Student: The target is a CBS domain-containing protein from Halanaerobiaceae, possibly just one domain of it. Its site combines loops with parts of helices and strands.

Target sequence: MSLVRDYMIRTMNSVTPEDNIRKAIILMYRSEQSVLPVVDHQNQFVGTIYSNNILKNIIPESFGFLDSSRLFYEVNEAVENLKYVKDENVGKYMARNRDAVKEKSDMKKIADIMLNNKESLLFVVNDEGFLRGFIERSNLLHYLLDEAENHSK

Starting binder, a 64-residue minibinder: MRFKLTKEQREFAEELIRKVQNNEVTKEDIEELFDDGTLAQKFIANTVDDETFEKMQEYVQKYL

Predicted structure:
């Protein structure tokens, strides 16, 4: 039986609810991740901060018109709004208690969840809820490829 | 290697791994790892064995 931990990427790359959004943005681009796990001071997984949750609070989503001048004004507005948002706590913008899976879970069950729910990334915890890592689409594909191939040597 | 670390980042990561293995980790070490050491975090988490990784997480739990 293949376990989630056999395919996950291990990580300690996280923020706390008390960290500011500036730190989250920096960690996102340094780690090349558009989603970060949020943990408490005991390394328990408490939620997820999505880049889209930050963006939706600095760019109005209700604009129905797109032309080159309109897109430029939205960027300037986003920059001005970010001056305020960057100093706010992650806890204000995070999604709480979402999408964690256990590292000892059957990878087949997690693959079913990711495919059926169109999930791009799930964070992985141990039995105590402490952050261990994540499964993303490339890890899912690795699992599927292993299942599909007949390995003769 | 999968990670491009500066010389300083690599030296910090390697020294921290040594400290974990010798039970010498301080709160300041963990604070630096989480304040400045994003690439070092990824390097350590994905290069060390399971035992060292678990000890690292125990220190994170203790000091973070």
């Amino acid at each position: 039986m293949s376990l989630v931990r056999d395919y996950m990427i291990r990580t300690m790359n996280s923020v706390t609810p008390e960290d500011n959004i500036r730190k989250a943005i920096i960690l996102m681009y340094r780690s090349e991740q558009s989603v970060l796990p949020v943990v408490d001071h005991q390394n328990q997984f408490v939620g997820t901060i999505y880049s889209n949750n930050i963006l939706k609070n600095i760019i109005p989503e209700s604009f129905g018109f797109l032309d080159s001048s309109r897109l430029f004004y939205e960027v300037n507005e986003a920059v001005e709004n970010l001056k305020y948002v960057k100093d706010e706590n992650v806890g204000k913008y995070m999604a709480r208690n979402r999408d964690a899976v256990k590292e000892k879970s059957d990878m087949k069950k997690i693959a079913d969840i990711m495919l059926n729910n169109k999930e791009s990334l799930l964070f992985v915890v141990n039995d105590e809820g402490f952050l261990r890592g994540f499964i993303e689409r490339s890890n899912l594909l690795h699992y599927l490829l292993d299942e599909a191939e007949n390995h003769s040597k | 290697m999968r990670f491009k670390l500066t010389k300083e980042q690599r030296e910090f990561a390697e020294e921290l791994i040594r400290k974990v293995q010798n039970n010498e980790v301080t709160k300041e070490d963990i604070e630096e790892l989480f304040d400045d050491g994003t690439l070092a975090q990824k390097f350590i988490a994905n290069t060390v064995d399971d035992e060292t990784f678990e000890k690292m997480q125990e220190y994170v739990q203790k000091y973070l």

How should I read the outcomes?

Tutor: Every structure and outcome here is a computed prediction, with no laboratory measurement behind it. Each variant is built on the best design so far and compared with it.

Student: Is the predicted effect of V48L on affinity enhancing, neutral or detrimental?

Tutor: Detrimental. The binder's V48 sits in a loop, where its backbone hydrogen-bonds to target R10. With leucine, the binder can't be placed reliably. The longer side chain may disturb that loop, though no contact shows how.

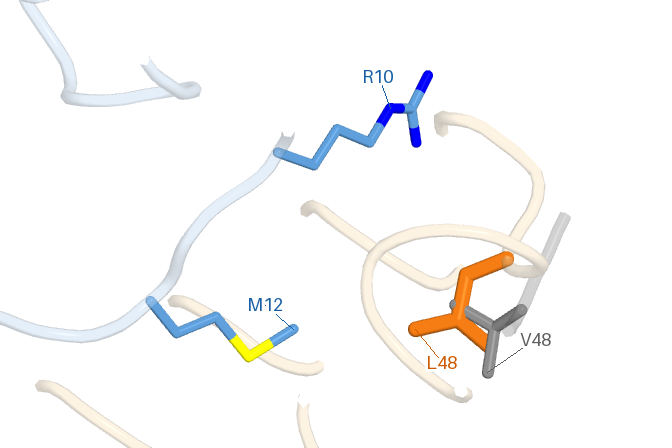
V48L near target R10 and M12, with the old side chain gray, the new one orange and target residues blue. The close-ups each come from a single predicted structure, whose polar contacts are dashed; some don't hold up in repeat predictions, and the text doesn't count them.

Student: How would V60Y change the binder's engagement with the target?

Tutor: Predicted engagement stays about the same. In the binder's fourth helix, valine only grazes target M12, while tyrosine rests against it. Contacts with target S31, F130 and R132 are lost elsewhere, perhaps offsetting the gain.

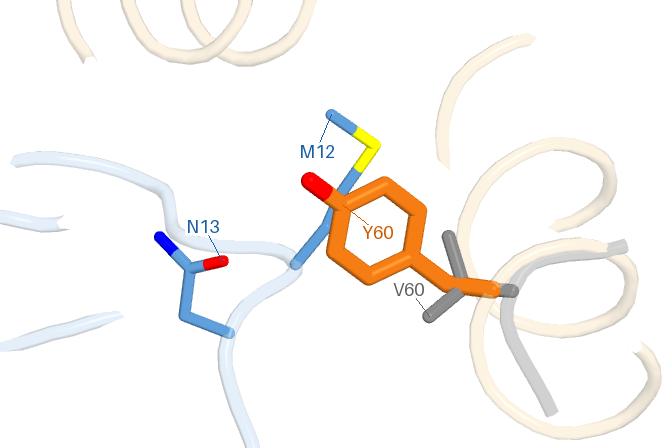
V60Y near target M12 and N13, with the old binder laid onto the new pose.

Student: Does D36E improve binding, or is it a liability?

Tutor: Neither, in the prediction. This binder loop aspartate hardly reaches target R30, and glutamate finds no lasting partner. A salt bridge appears between binder E54 and target R132, without evident benefit.

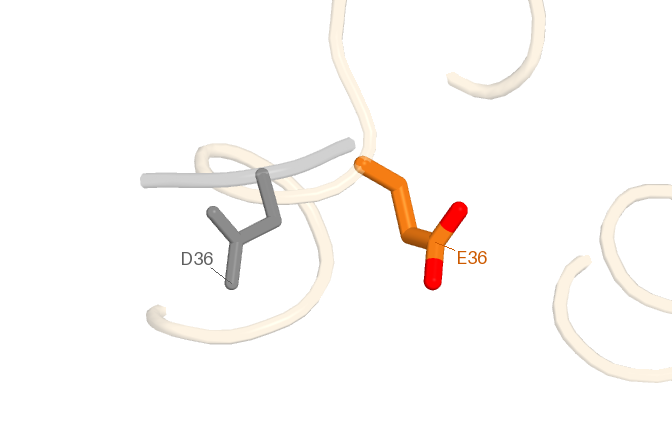
D36E, with no target residue close enough to be drawn.

Student: How would you classify L64F?

Tutor: Neutral for predicted affinity. The binder's terminal residue trades a backbone hydrogen bond with target H41 for contact with target K23. A ring can lie along lysine's carbon chain, but this looks like an even exchange.

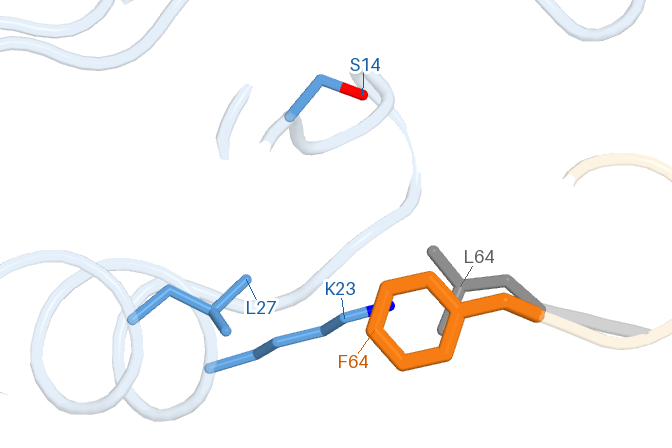
L64F near target S14, K23 and L27, with the old binder laid onto the new pose.

Student: What does D50W do to engagement?

Tutor: It is predicted to weaken it. D50, in the binder's fourth helix, forms a salt bridge with target R10. Tryptophan removes the charge and adds bulk, either of which could explain why the binder no longer finds a convincing position.

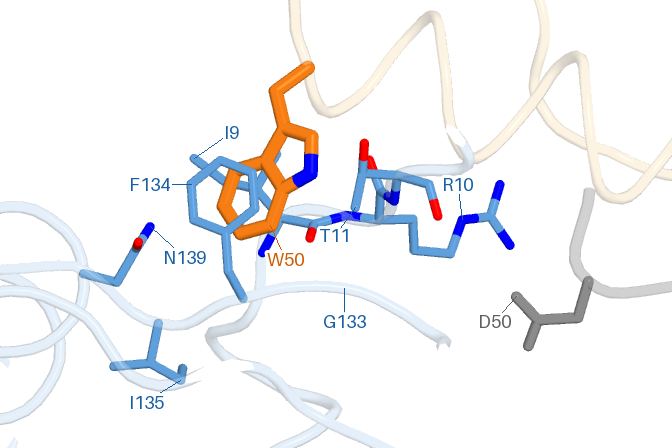
D50W laid onto the earlier design's pose, near target residues including R10, T11 and F134.

Student: Is A45H an improvement or a liability?

Tutor: A predicted liability. A45, in the binder's third helix, nestles against target R10 and hydrogen-bonds to it through the backbone. With histidine the docking becomes uncertain, plausibly because a ring can't fit at such close range.

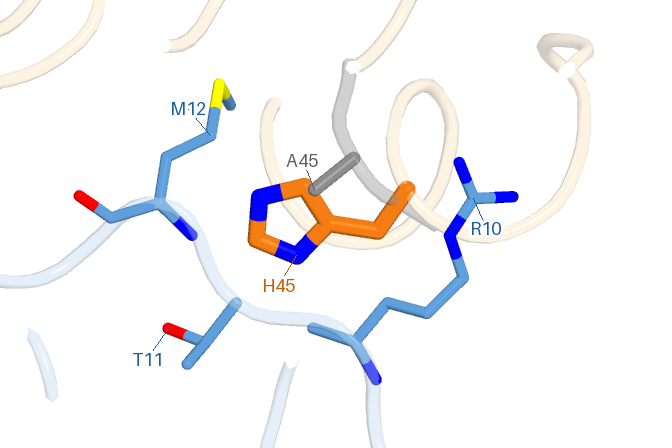
A45H near target R10, T11 and M12.

Student: Is T38S enhancing, neutral or detrimental?

Tutor: Neutral, as modelled. Threonine in the binder's third helix leans on target L27 and R30. Serine instead touches target S31 and makes a backbone-to-backbone hydrogen bond with R30, so threonine's methyl group seems dispensable.

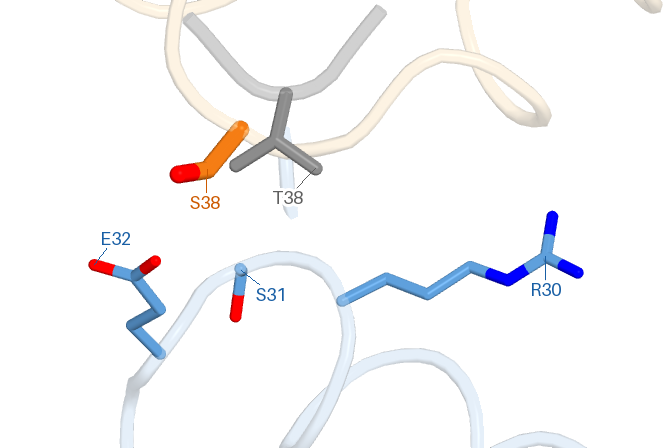
T38S near target R30, S31 and E32, with the old binder laid onto the new pose.

Student: How does engagement respond to Q57H?

Tutor: It weakens in the prediction. From the binder's fourth helix, Q57 hydrogen-bonds to target R132 and the backbone of target L131. Histidine leaves no dependable pose. Its shorter, stiffer side chain probably can't reproduce the reach and bonding of glutamine's amide.

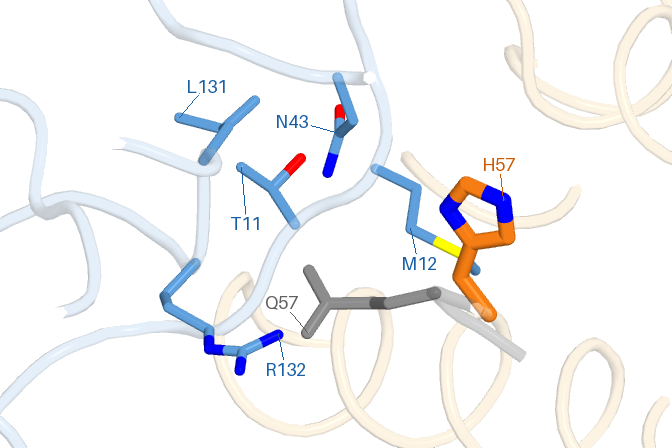
Q57H laid onto the earlier design's pose, near target T11, M12, N43, L131 and R132.

Student: Does A45K help or hurt binding?

Tutor: It is expected to hurt. The binder loses the well-defined pose in which alanine meets target R10. Like histidine, lysine probably crowds the spot, and it also brings positive charge toward an arginine.

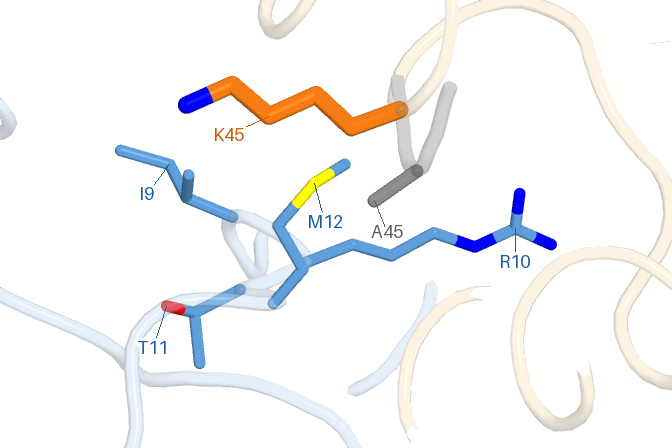
A45K near target I9, R10, T11 and M12.

Student: How would you class the effect of F34Y?

Tutor: Strongly enhancing for predicted affinity, so it becomes the best design so far. Phenylalanine in the binder's second helix lies against target M12. With tyrosine the pose shifts, and the residue hydrogen-bonds to target N13 while touching target L27 and R30. Binder D35 gains a salt bridge with R30, and binder Q41 bonds to R30's backbone, though some contacts elsewhere go. The added hydroxyl plausibly anchors the ring on this partly polar surface.

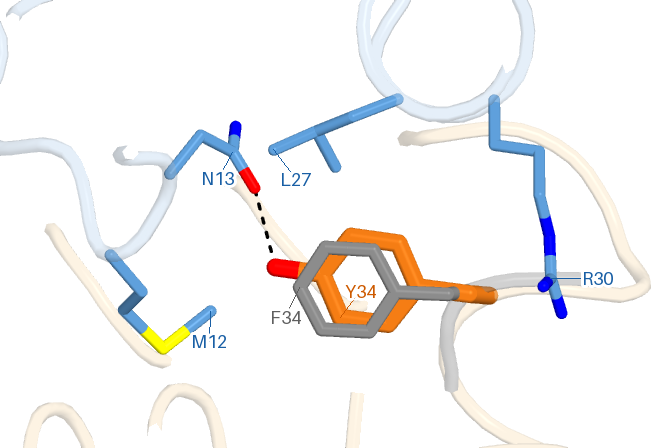
F34Y near target M12, N13, L27 and R30, with the old binder laid onto the new pose.

Student: With Y34 carried forward, how would E31M change engagement?

Tutor: Predicted engagement is essentially unchanged. Neither glutamate nor methionine at this spot in the binder's second helix keeps in touch with the target, so the lost charge seems to matter little.

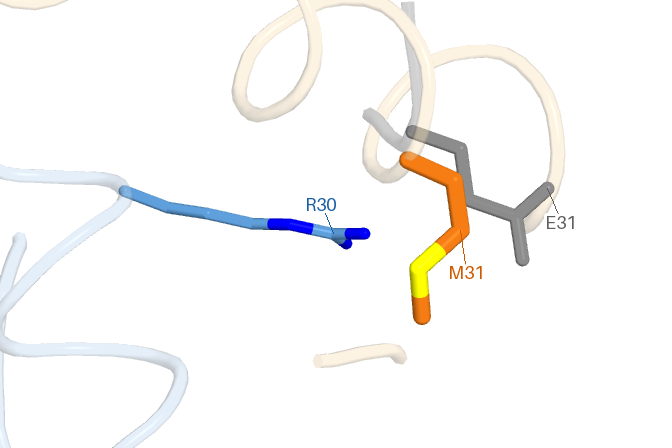
E31M near target R30.

Student: Is D35N a gain or a liability?

Tutor: Neither, by the prediction. In the same binder helix, the salt bridge to target R30 becomes a hydrogen bond. A neutral polar partner apparently serves that arginine about as well.

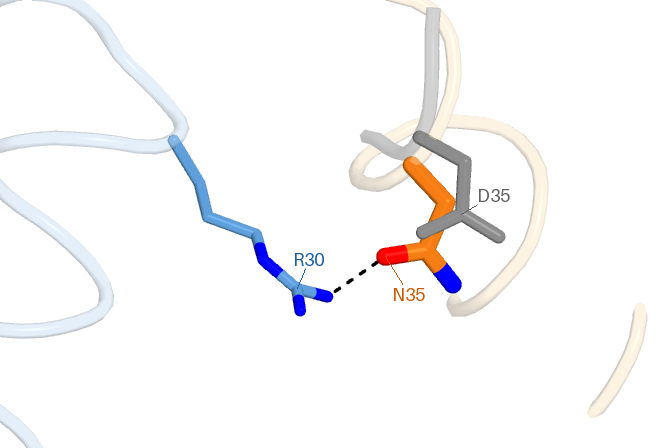
D35N near target R30.

Student: Where does F53L fall: enhancing, neutral or detrimental?

Tutor: Enhancing for predicted affinity, and it is carried forward. Phenylalanine in the binder's fourth helix touches target R10, T11 and R132, while leucine keeps only R132. Binder I44 now meets target M12. Binder D50 settles against R132, although it loses a salt bridge to target R5 and nears the like-charged target E103. The smaller side chain may let its neighbours seat better, but these mixed changes don't fully explain the gain.

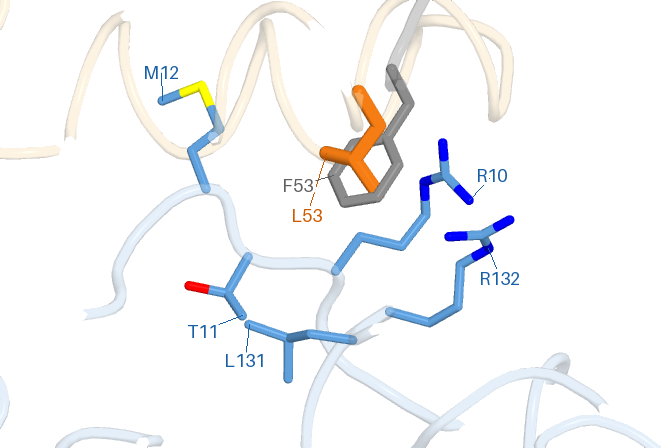
F53L near target R10, T11, M12, L131 and R132.

Student: What happens to engagement with Q41W?

Tutor: Little changes in predicted strength. Q41, in the binder's third helix, touches target M12 and bonds to the backbone of target R30. Tryptophan spreads across target T11, N13, S31 and Q33, bonding to S31's backbone. However, binder D35 loses its salt bridge and binder T38 loses contacts, so the wider coverage may merely replace what it displaces.

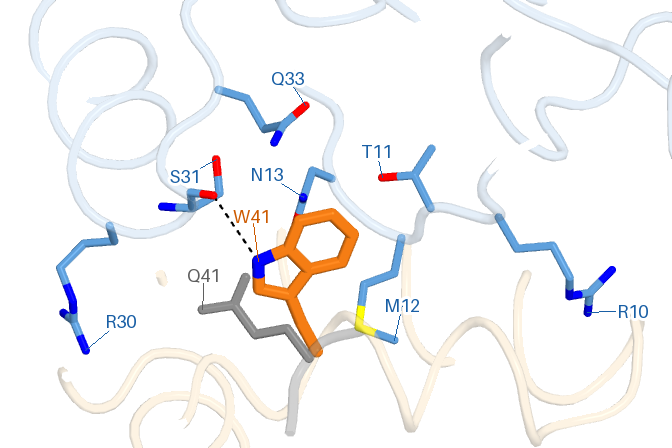
Q41W near target residues including T11, N13, S31 and Q33.

Student: Does A45G improve binding or count against it?

Tutor: It is a large predicted liability. The binder's alanine now fits against target R10, T11 and M12, and with glycine no trustworthy pose emerges. Losing the methyl probably removes that fit and loosens the helix. Since histidine and lysine also fare worse, the position seems to need a small side chain without going as far as glycine.

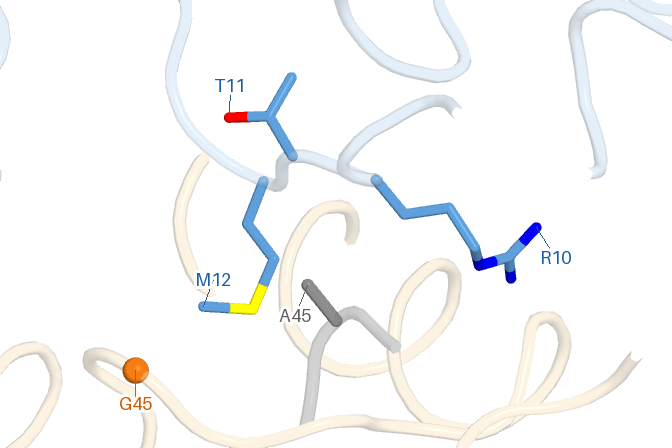
A45G laid onto the earlier design's pose, near target R10, T11 and M12.

Student: How would you classify Q61R?

Tutor: Enhancing, as predicted, and it joins Y34 and L53 in the best design so far. Glutamine in the binder's fourth helix hydrogen-bonds to target S14 and, through its backbone, to target K23. Arginine keeps those bonds, adds one to target N43, and lies along target S14, V15 and V39. Its long stem and polar tip seem suited to this mix of greasy and polar groups.

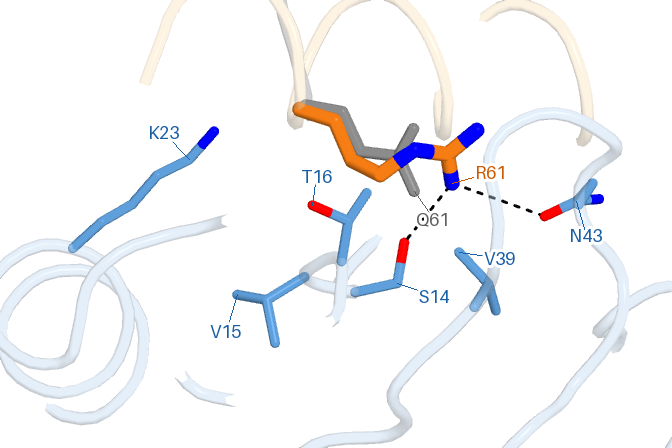
Q61R near target S14, V15, T16, K23, V39 and N43.

Student: How would Q57R alter engagement?

Tutor: It sharply weakens predicted engagement. At binder position 57, arginine keeps glutamine's bonds to the backbones of target T11 and L131, but loses the one to target N43 and places positive charge beside target R132. Binder L53 and E54 both lose hold of R132, including E54's salt bridge. Repulsion is a likely cause. Together with the histidine result, this suggests that the spot suits a neutral, flexible amide.

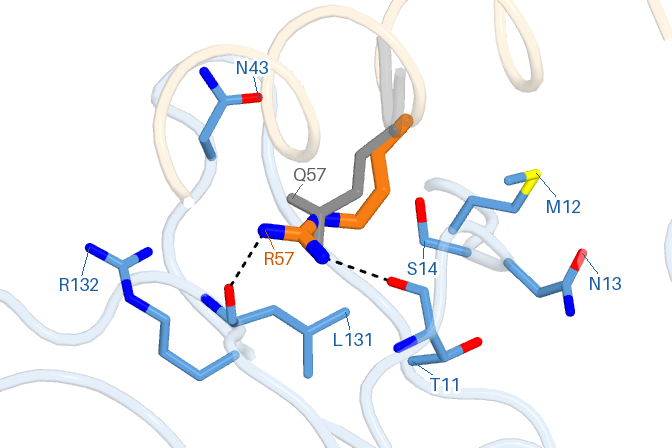
Q57R near target residues including T11, N43, L131 and R132.

Student: Is E31F a benefit or a liability?

Tutor: Neither, in the model. Binder E31 now has a backbone hydrogen bond to target R30, while phenylalanine makes no persistent contact. As with methionine, the side chain seems unimportant. Binder Q57 also loses its bond to target N43 here, so that loss alone probably doesn't explain Q57R.

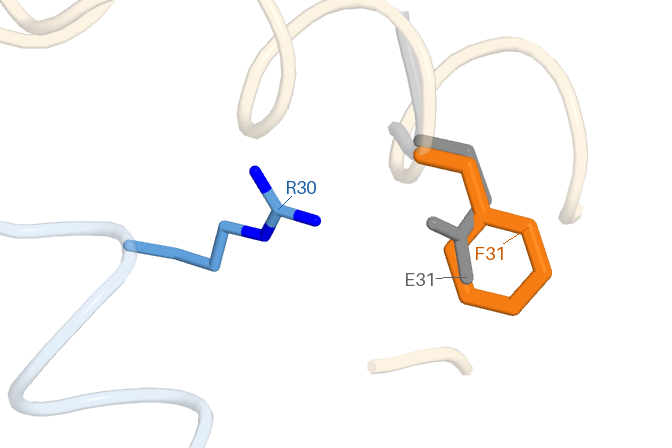
E31F near target R30.

Student: Is E54M enhancing, neutral or detrimental?

Tutor: Neutral for predicted affinity. Glutamate in the binder's fourth helix forms a salt bridge with target R132, whereas methionine rests on target N43 and F130. The new packing may compensate for the lost charge pair.

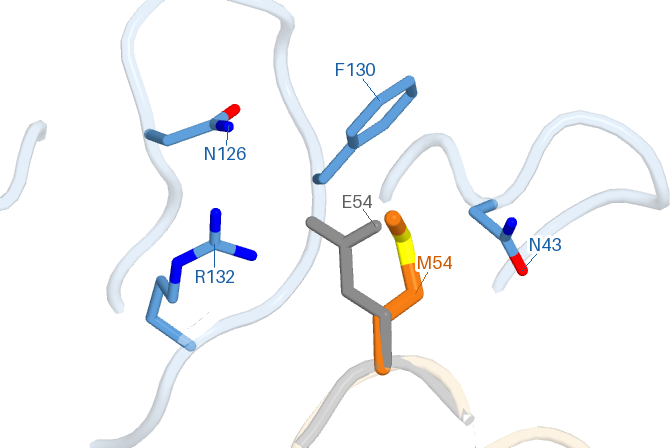
E54M near target N43, N126, F130 and R132.

Student: Which design comes out best overall?

Tutor: The one with F34Y+F53L+Q61R. It is predicted to bind far better than the start, and its interface is modelled with confidence.

Its sequence is: MRFKLTKEQREFAEELIRKVQNNEVTKEDIEELYDDGTLAQKFIANTVDDETLEKMQEYVRKYL

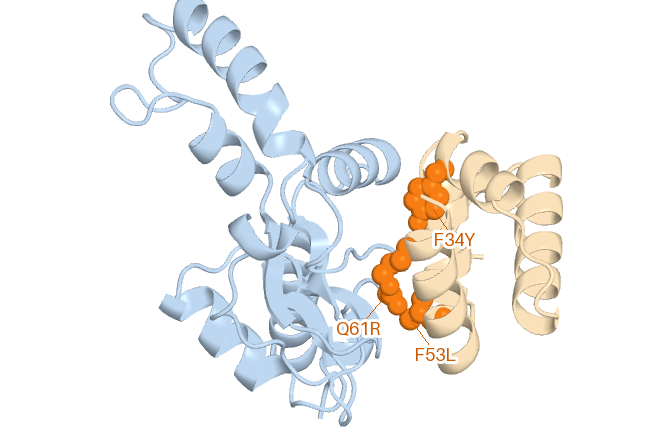
The whole final complex, with the target pale blue, the binder pale orange and the side chains changed by F34Y+F53L+Q61R as orange spheres.

Student: So what does this target want from a binder?

Tutor: The predictions favor tyrosine at binder position 34, offering a ring to target L27 and R30 and a hydrogen bond to target N13. Along the binder's fourth helix, they favor leucine over phenylalanine at 53, glutamine at 57 for the backbones of target T11 and L131, and arginine at 61 reaching target S14, V39 and N43. Around target R10, they favor keeping the binder's small A45, its V48 and its negatively charged D50.

Binder positions 31, 35, 36, 38, 41, 54, 60 and 64 tolerate the swaps tried, but new contacts there bring no clear predicted gain. The changes to avoid are bulk or glycine at 45, leucine at 48, tryptophan at 50, and histidine or arginine at 57, where a positive charge would sit beside target R132.